Engineer: The target is large ribosomal subunit protein uL18.

Target sequence: MASTLTVRKSLSDRAKARARRQARGRKKIFGTVERPRMVVTRSSKHVFVQVIDDVAGNTLVSASTMEAELREMSGDKTAKAARVGTIIGERAKAAGITKVVFDKAGNQYHGRIAALADAAREAGLDF

Starting minibinder: DYEILEERTLESKKGLILYADKIRRNGKLEYALTIYDKKTDEMLAEMFFDSKEEFEIMVEDWLQ

Predicted complex (target, then binder):
């Protein structure tokens, strides 16, 4: 009558943490220097976007609502997300990037995420 | 392909697990934040920051 369940639960918790950390950087959606991955994530207060060369493991450009300009900005979260989209589009173009692969990182494709994506396209990013 | 230099495991009141680590990836120091839903075992977000300030702001926001 070994306490196999208790042992499995304990090992599962530690094994899960290790596996979850080891899974970092492994993507089904990944980008290259020619067409980097634009990944957008959000929290309750903020939106963060990165344009990443997954082959090299480098972030090429990024933007967020945590930047001083956006923290000082009035307006709702959707308006700030749109501004971030414009900024990332401008930064990407300045870095010679016009085409990306969009990765919404498990977020729903509406609200702040949609506003950011629409603004990035208006700024000239192709995805 | 990367090395974990400092580990933090945090749990929010909303059933999320945060892996908030300082790492070295391809020779570059970064901060990695990975968010999991404990109940569904789904990764909700994965973020890499150059700025410790932005990293800590995002960690705090996800904890609330």
């Amino acid at each position: 009558m070994a306490s196999t369940l208790t042992v499995r639960k304990s090992l599962s918790d530690r094994a899960k943490a290790r596996a979850r950390r080891q899974a970092r950087g492994r993507k089904k959606i990944f980008g290259t220097v020619e067409r980097p991955r634009m990944v957008v994530t959000r929290s309750s207060k903020h939106v963060f976007v990165q344009v990443i060369d997954d082959v090299a493991g480098n972030t090429l450009v990024s933007a967020s609502t945590m930047e001083a300009e956006l923290r000082e900005m009035s307006g709702d979260k959707t308006a700030k997300a749109a501004r971030v989209g414009t900024i990332i589009g401008e930064r990407a173009k300045a870095a010679g990037i016009t085409k990306v692969v969009f990765d919404k990182a498990g977020n729903q494709y509406h609200g702040r995420i949609a506003a950011l994506a629409d603004a990035a396209r208006e700024a000239g990013l192709d995805f | 392909d990367y090395e974990i230099l400092e580990e933090r495991t945090l749990e929010s009141k909303k059933g999320l697990i945060l892996y908030a680590d300082k790492i070295r990836r391809n020779g570059k120091l970064e901060y990695a934040l990975t968010i999991y839903d404990k109940k569904t075992d789904e990764m909700l977000a994965e973020m890499f920051f150059d700025s410790k300030e932005e990293f800590e702001i995002m960690v705090e926001d996800w904890l609330q």

Analyst: Every structure and binding effect here comes from computation, not measurement.

Engineer: The first mutant changes the binder's glutamate 46 to alanine and aspartate 61 to proline. Glu46, in a loop, contacts the target's Arg24 and Gly25 and forms a salt bridge with Lys27. Asp61, in the helix, hydrogen-bonds to the target's Ser43, Ser44 and Lys45 backbone.

Analyst: Predicted affinity is far lower, and no reliable pose emerges. Both swaps remove polar contacts, and proline can disrupt a helix, so either could be responsible.

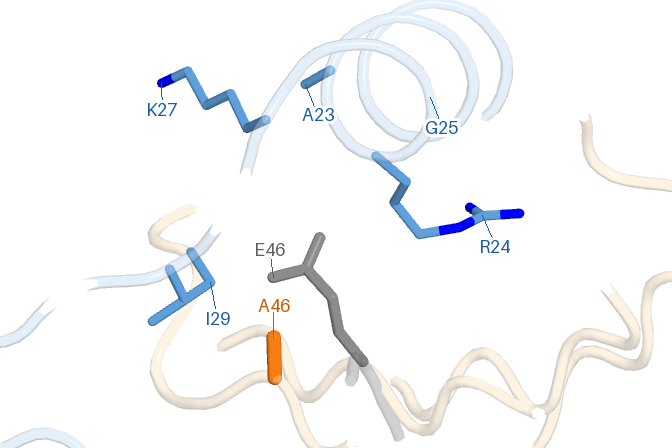
Glutamate 46 to alanine near the target's Arg24, Gly25 and Lys27, with the old side chain gray, the new one orange and target residues blue. The close-ups each come from a single predicted structure, whose polar contacts are dashed; the text follows the consensus of the predictions, so the two can differ.

Engineer: What about asparagine 26 to aspartate in the starting design? This loop residue hydrogen-bonds to the backbone of the target's Ala56.

Analyst: The calculation disfavors it and leaves the placement uncertain. Asparagine can donate a hydrogen bond to a backbone carbonyl and aspartate cannot, which may be the cause.

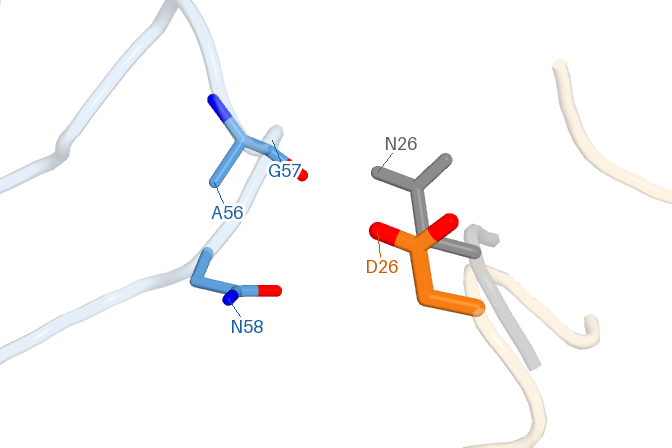
Asparagine 26 to aspartate beside the target's Ala56, Gly57 and Asn58.

Engineer: And phenylalanine 48 to tryptophan with methionine 58 to arginine? The strand residue Phe48 bonds through its backbone to the target's Gln50, while Met58, in the helix, rests against the target's Met66.

Analyst: That mutant ranks worse, without a dependable pose. A charge may suit the Met66 surface poorly, though the larger ring could also interfere.

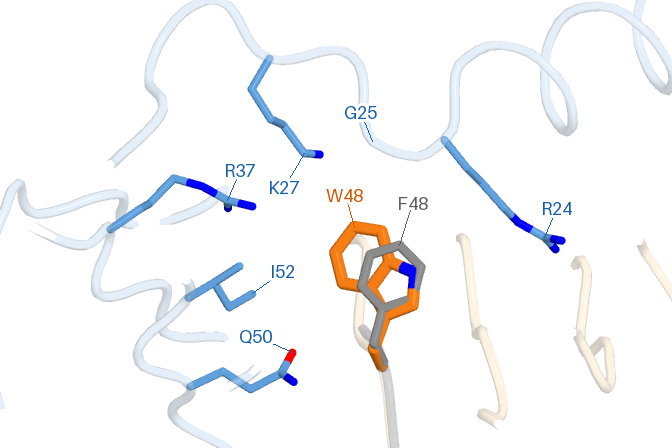
Phenylalanine 48 to tryptophan, overlaid on the earlier pose near the target's Arg37, Gln50 and Ile52.

Engineer: Next come alanine 45 to proline and tryptophan 62 to phenylalanine. Ala45, in a loop, only grazes the target's Thr41, and Trp62, in the helix, lies against the target's Ser43.

Analyst: The pair is predicted to boost binding and becomes the working design. Pro45 nestles against the target's Val39 and Ala105, and Phe62 keeps the Ser43 contact. The binder shifts, its Glu46 backbone bonding to the target's Gln50 while its Tyr2 and Ile4 lose contacts. Proline may add nonpolar contact and stiffen the loop, but neither swap is tested alone.

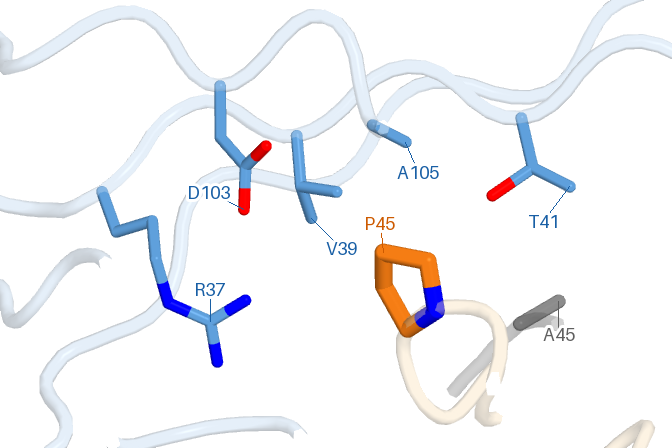
Alanine 45 to proline near the target's Val39, Thr41 and Ala105.

Engineer: From there, how about tyrosine 19 to phenylalanine and phenylalanine 62 to methionine? Tyr19, on a strand, leans on the target's Arg21, and Phe62 on its Ser43.

Analyst: The swaps are predicted to be harmless, but bring no gain and aren't kept. In a shifted pose, Phe19 touches the target's Ala17, Arg18 and Arg21, and Met62 still meets Ser43. Both positions seem to tolerate some nonpolar variation.

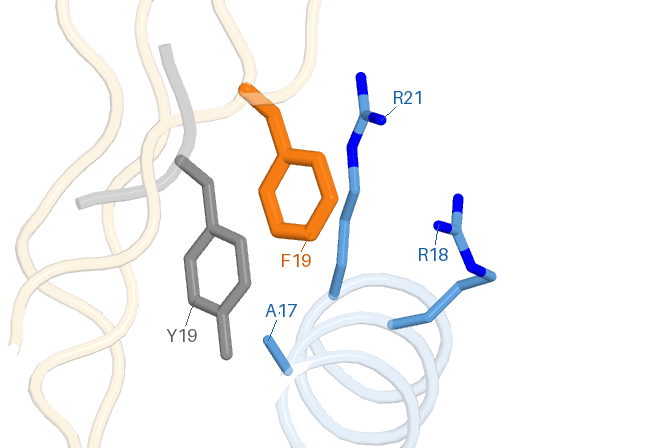
Tyrosine 19 to phenylalanine beside the target's Ala17, Arg18 and Arg21.

Engineer: What does threonine 34 to lysine do? This strand position has no consistent target contact in the working design.

Analyst: Predicted affinity is about the same, so threonine stays. The pose moves, and Lys34 only brushes the target's Arg24, probably too lightly to matter.

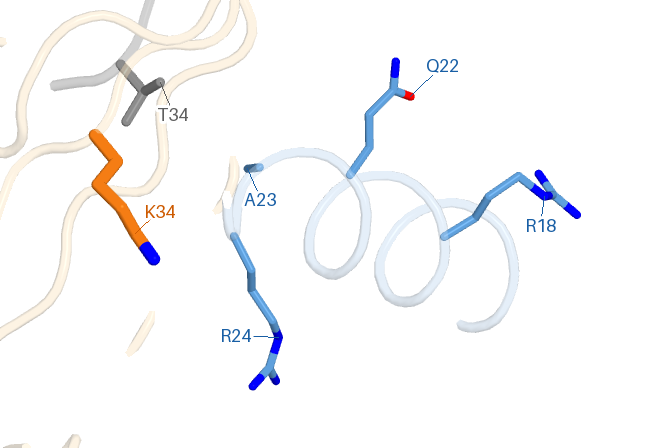
Threonine 34 to lysine near the target's Arg18 and Arg24.

Engineer: Take two helix swaps, glutamate 54 to glutamine and phenylalanine 62 to arginine. The old residues sit against the target's Met66 and Ser43, respectively.

Analyst: The mutant ranks far worse. The pose shifts, yet both contacts persist, and Gln54 and Arg62 add hydrogen bonds to the target's Ser64 and Arg42 backbone. Those contacts don't explain the drop. Placing arginine near the target's positive Arg42 may be costly.

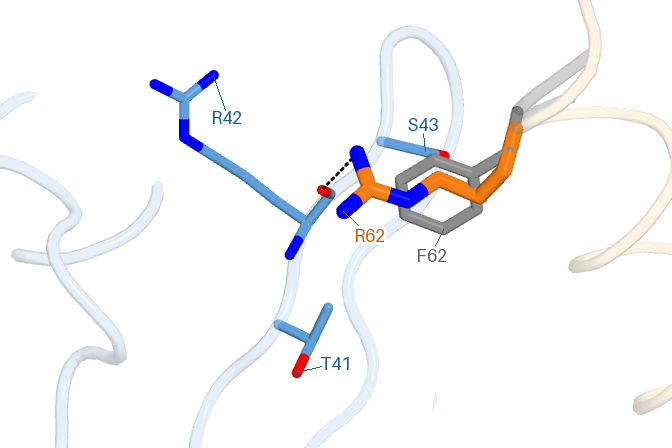
Phenylalanine 62 to arginine beside the target's Thr41, Arg42 and Ser43.

Engineer: How about phenylalanine 48 to threonine with aspartate 61 to tryptophan? Phe48 has its backbone bond to the target's Gln50, and Asp61 bonds to the target's loop from Ser43 to Lys45.

Analyst: The calculation strongly disfavors them and finds no convincing pose. Tryptophan is unlikely to replace a small carboxylate's hydrogen bonds, although the threonine may contribute.

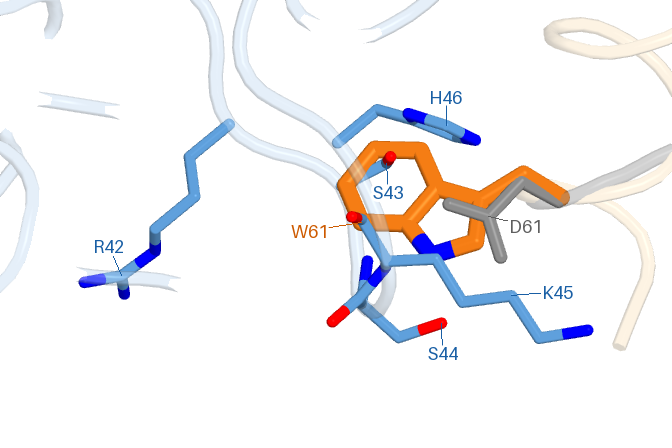
Aspartate 61 to tryptophan, overlaid on the earlier pose at the target's Ser43, Ser44 and Lys45.

Engineer: And arginine 25 to threonine with methionine 58 to leucine? Arg25, on a strand, hydrogen-bonds to the target's Gly57 backbone and Thr59 and touches Asn58. Met58 lies against the target's Ser43 and Met66.

Analyst: They are predicted to diminish binding. Thr25 has no lasting contact, and Leu58 just skims the target's Ser43 and His46. The binder moves, gaining salt bridges elsewhere but losing its Phe48 backbone bond to the target's Gln50. Both replacements may lack the necessary reach.

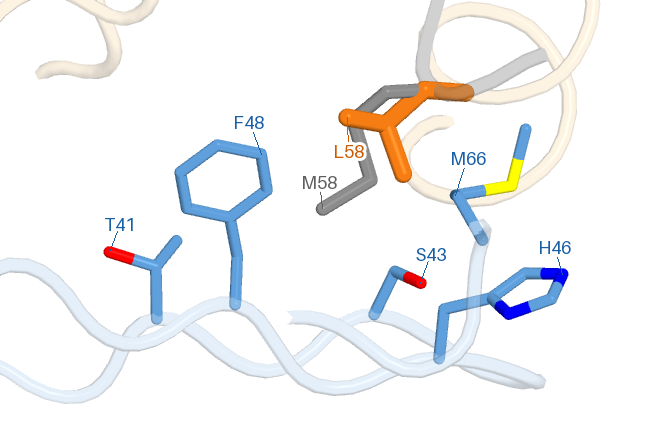
Methionine 58 to leucine near the target's Ser43, His46 and Met66.

Engineer: What about methionine 58 to glutamate alone, at that same contact with the target's Ser43 and Met66?

Analyst: Predicted affinity is much lower, with no trustworthy pose. Burying a charge against Met66 is probably unfavorable, a reading that also fits the earlier arginine mutant.

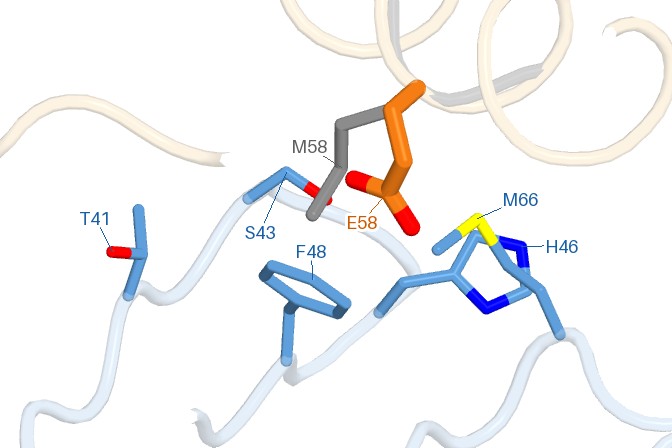
Methionine 58 to glutamate, overlaid on the earlier pose near the target's Ser43, Phe48 and Met66.

Engineer: And aspartate 61 to lysine alone, where aspartate bonds to the target's Ser43, Ser44 and Lys45?

Analyst: It is predicted to be very harmful, and the placement becomes uncertain. This isolates position 61. Aspartate can accept hydrogen bonds from serine hydroxyls and backbone amides, whereas lysine cannot and may also repel the target's Lys45.

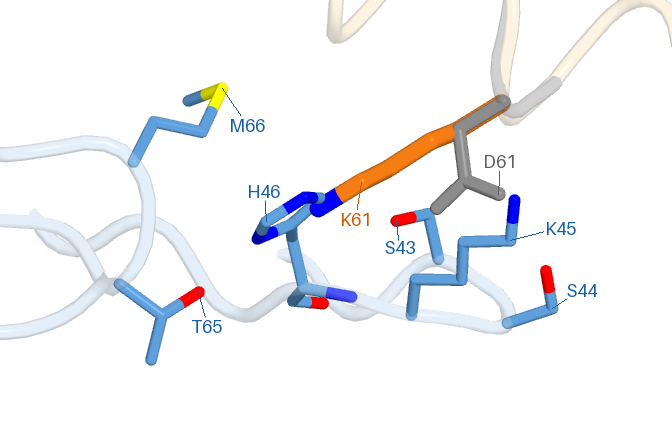
Aspartate 61 to lysine, overlaid on the earlier pose at the target's Ser43, Ser44 and Lys45.

Engineer: Consider phenylalanine 49 to tryptophan. This binder strand residue sits against the target's Phe48.

Analyst: It ranks worse. Trp49 keeps that contact, but the binder shifts. Its N-terminal region gains contacts with target arginines, while its Arg25 and Asn26 lose hydrogen bonds to the target's Gly57, Asn58 and Thr59. The bigger ring may force an unfavorable trade.

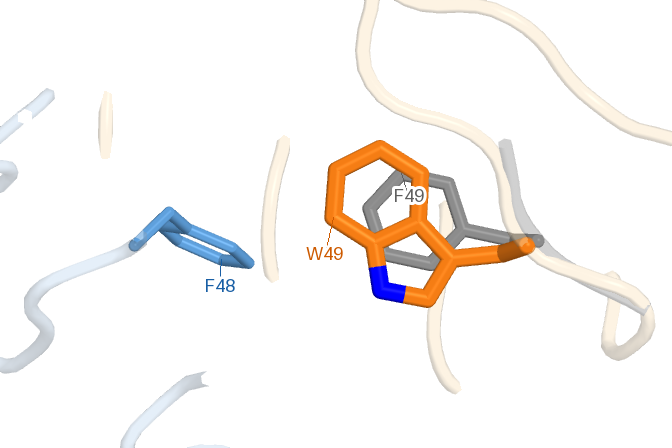
Phenylalanine 49 to tryptophan against the target's Phe48, with the old binder overlaid on the new pose.

Engineer: What if tyrosine 19 to aspartate accompanies aspartate 61 to tryptophan? Tyr19 touches the target's Arg21, and Asp61 holds the target's serine loop.

Analyst: The calculation heavily disfavors this mutant, and no clear pose results. Losing Asp61 could be enough, so we learn little about position 19.

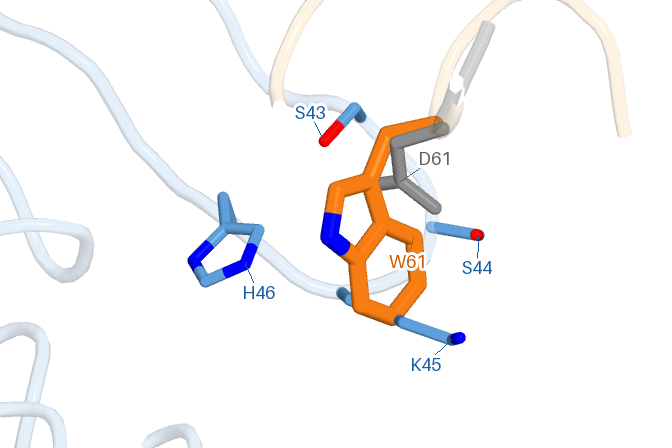
Aspartate 61 to tryptophan, overlaid on the earlier pose beside the target's Ser43 through His46.

Engineer: How does methionine 43 to phenylalanine fare? The binder's Met43 is on a strand, against the target's Arg21.

Analyst: It is predicted to be helpful and joins the working design. The pose adjusts, with Phe43 meeting the target's Ala23 and the binder's Tyr19 reaching the target's Arg20. The gain may come from how the binder settles against this helix rather than from one specific contact.

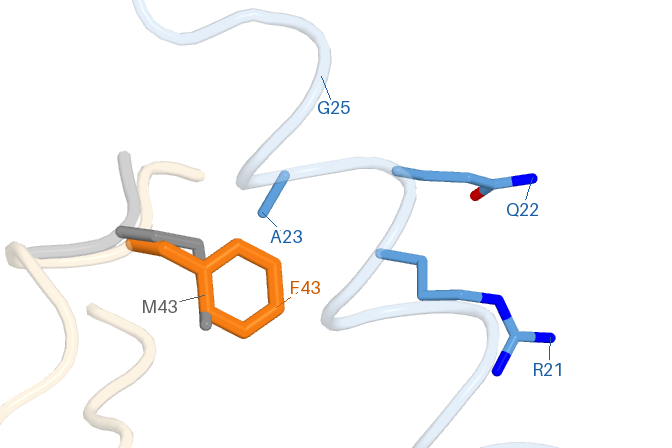
Methionine 43 to phenylalanine near the target's Arg21 and Ala23.

Engineer: Now alanine 32 to leucine with glutamate 54 to glutamine. Ala32, on a strand, has no regular target contact. Glu54 currently hydrogen-bonds to the target's Ser64 and touches Met66 and Glu67.

Analyst: Predicted affinity is higher, and both swaps carry forward. Leu32 makes no regular contact either, and Gln54 retains Ser64 and Met66. As the pose shifts, the binder's Phe49 reaches Met66 too, though Tyr19 and Asp21 lose the target's Arg20. Glutamine may relieve repulsion from Glu67, or leucine may steady the binder's fold. The result also points toward Arg62 as the problem in the earlier Gln54 mutant.

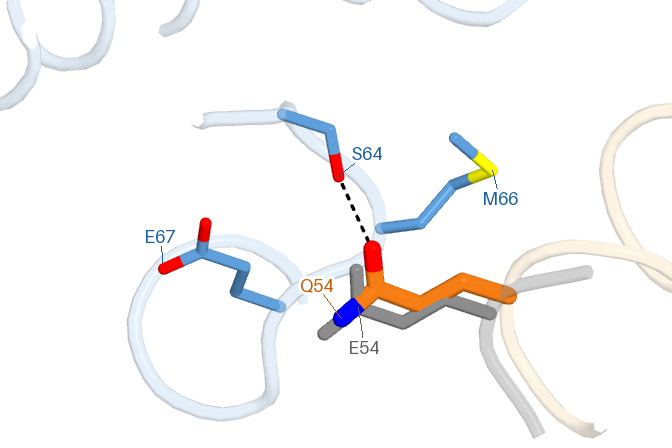
Glutamate 54 to glutamine beside the target's Ser64, Met66 and Glu67.

Engineer: What about phenylalanine 43 to glutamate with phenylalanine 62 to arginine? The binder's Phe43 now lies against the target's Arg20, Arg21 and Arg24, and Phe62 against the target's Ser43.

Analyst: The combination is predicted to diminish binding. Glu43 bonds to the Arg21 backbone and Arg62 to the Arg42 backbone, but the binder moves and its Asp61 loses bonds to the target's Ser44 and His46 backbone. Both Arg62 mutants rank worse, which casts suspicion on that residue without isolating it.

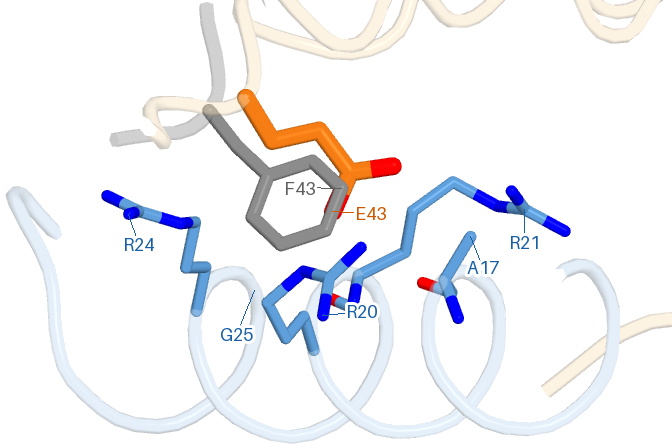
Phenylalanine 43 to glutamate near the target's Arg20, Arg21 and Arg24.

Engineer: And phenylalanine 43 to asparagine with phenylalanine 48 to tyrosine? These binder residues contact the target's helical arginines and, through the backbone, its Gln50.

Analyst: The mutant ranks about level, so the working design stands. Asn43 bonds to the target's Arg21 backbone, Tyr48 preserves the Gln50 bond, and the binder's Phe49 loses the target's Met66. A ring at 43 appears dispensable, unless the two swaps offset each other.

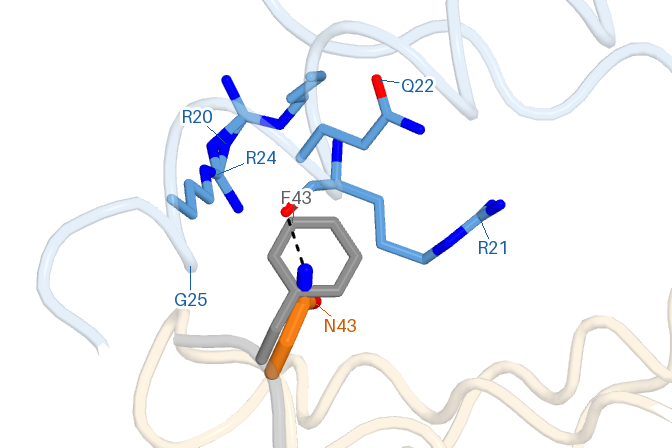
Phenylalanine 43 to asparagine near the target's Arg20, Arg21 and Arg24.

Engineer: What of aspartate 21 to glutamate? This strand residue forms a salt bridge with the target's Arg21.

Analyst: The calculation is indifferent, and aspartate stays. Glu21 keeps the salt bridge while some contacts elsewhere change, suggesting that either acid can reach the flexible arginine.

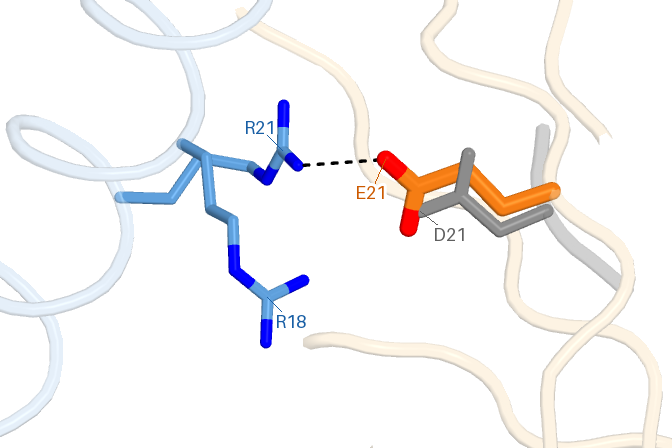
Aspartate 21 to glutamate beside the target's Arg18 and Arg21.

Engineer: How about asparagine 26 to threonine with aspartate 61 to threonine? Asn26 now hydrogen-bonds to the target's Asn58, and Asp61 to the target's loop from Ser43 to His46.

Analyst: Predicted affinity falls sharply. In a shifted pose, Thr26 scarcely reaches Asn58, and Thr61 touches Ser43 without any of the hydrogen bonds. The binder's Ile57 and Met58 also lose contacts. Removing Asp61 is the likely main cause, though Thr26 may add to it.

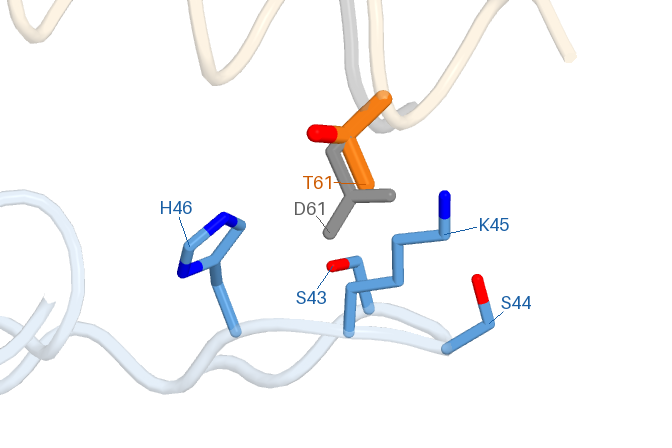
Aspartate 61 to threonine at the target's Ser43 through His46.

Engineer: Which design ranks best overall?

Analyst: The working design, carrying Leu32, Phe43, Pro45, Gln54 and Phe62. It ranks far better than the start, and its interface is predicted with confidence.

Final sequence: DYEILEERTLESKKGLILYADKIRRNGKLEYLLTIYDKKTDEFLPEMFFDSKEQFEIMVEDFLQ

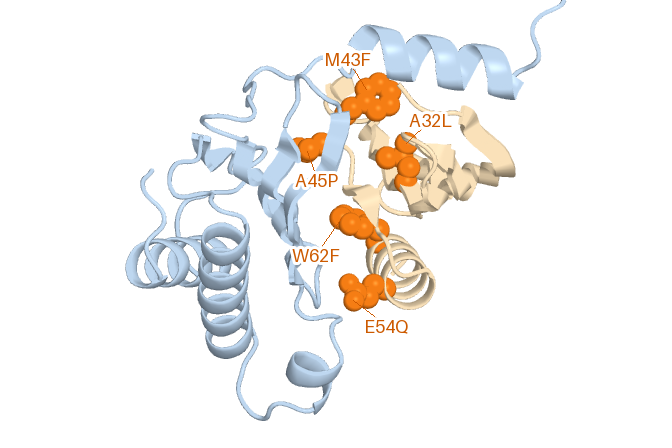
The whole final complex, with the target pale blue, the binder pale orange and side chains that differ from the start as orange spheres.

Engineer: So what does this target want from a binder?

Analyst: The predictions most clearly favor aspartate at binder position 61, hydrogen-bonded to the target's loop from Ser43 to His46. Nearby they favor the binder's nonpolar Met47, Phe49, Ile57 and Met58 over the surface around the target's Phe48 and Met66, with Gln54 bonded to the target's Ser64 and an uncharged side chain such as phenylalanine at 62.

In the favored pose, the binder's backbone at 46 and 48 bonds to the target's Gln50, Pro45 fits against the target's Val39 and Ala105, and Arg25 and Asn26 hydrogen-bond to the target's Gly57 to Thr59 stretch. The target's arginine-rich helix meets the binder's acidic Glu7, Asp21 and Asp41 and its aromatic Tyr19, Tyr36 and Phe43, and seems more tolerant of change.

The predictions argue against replacing Asp61, putting an acid at 26 or 58, or enlarging Phe49 to tryptophan. Less certainly, because those swaps come in pairs, they disfavor shortening Arg25 and placing arginine at 62.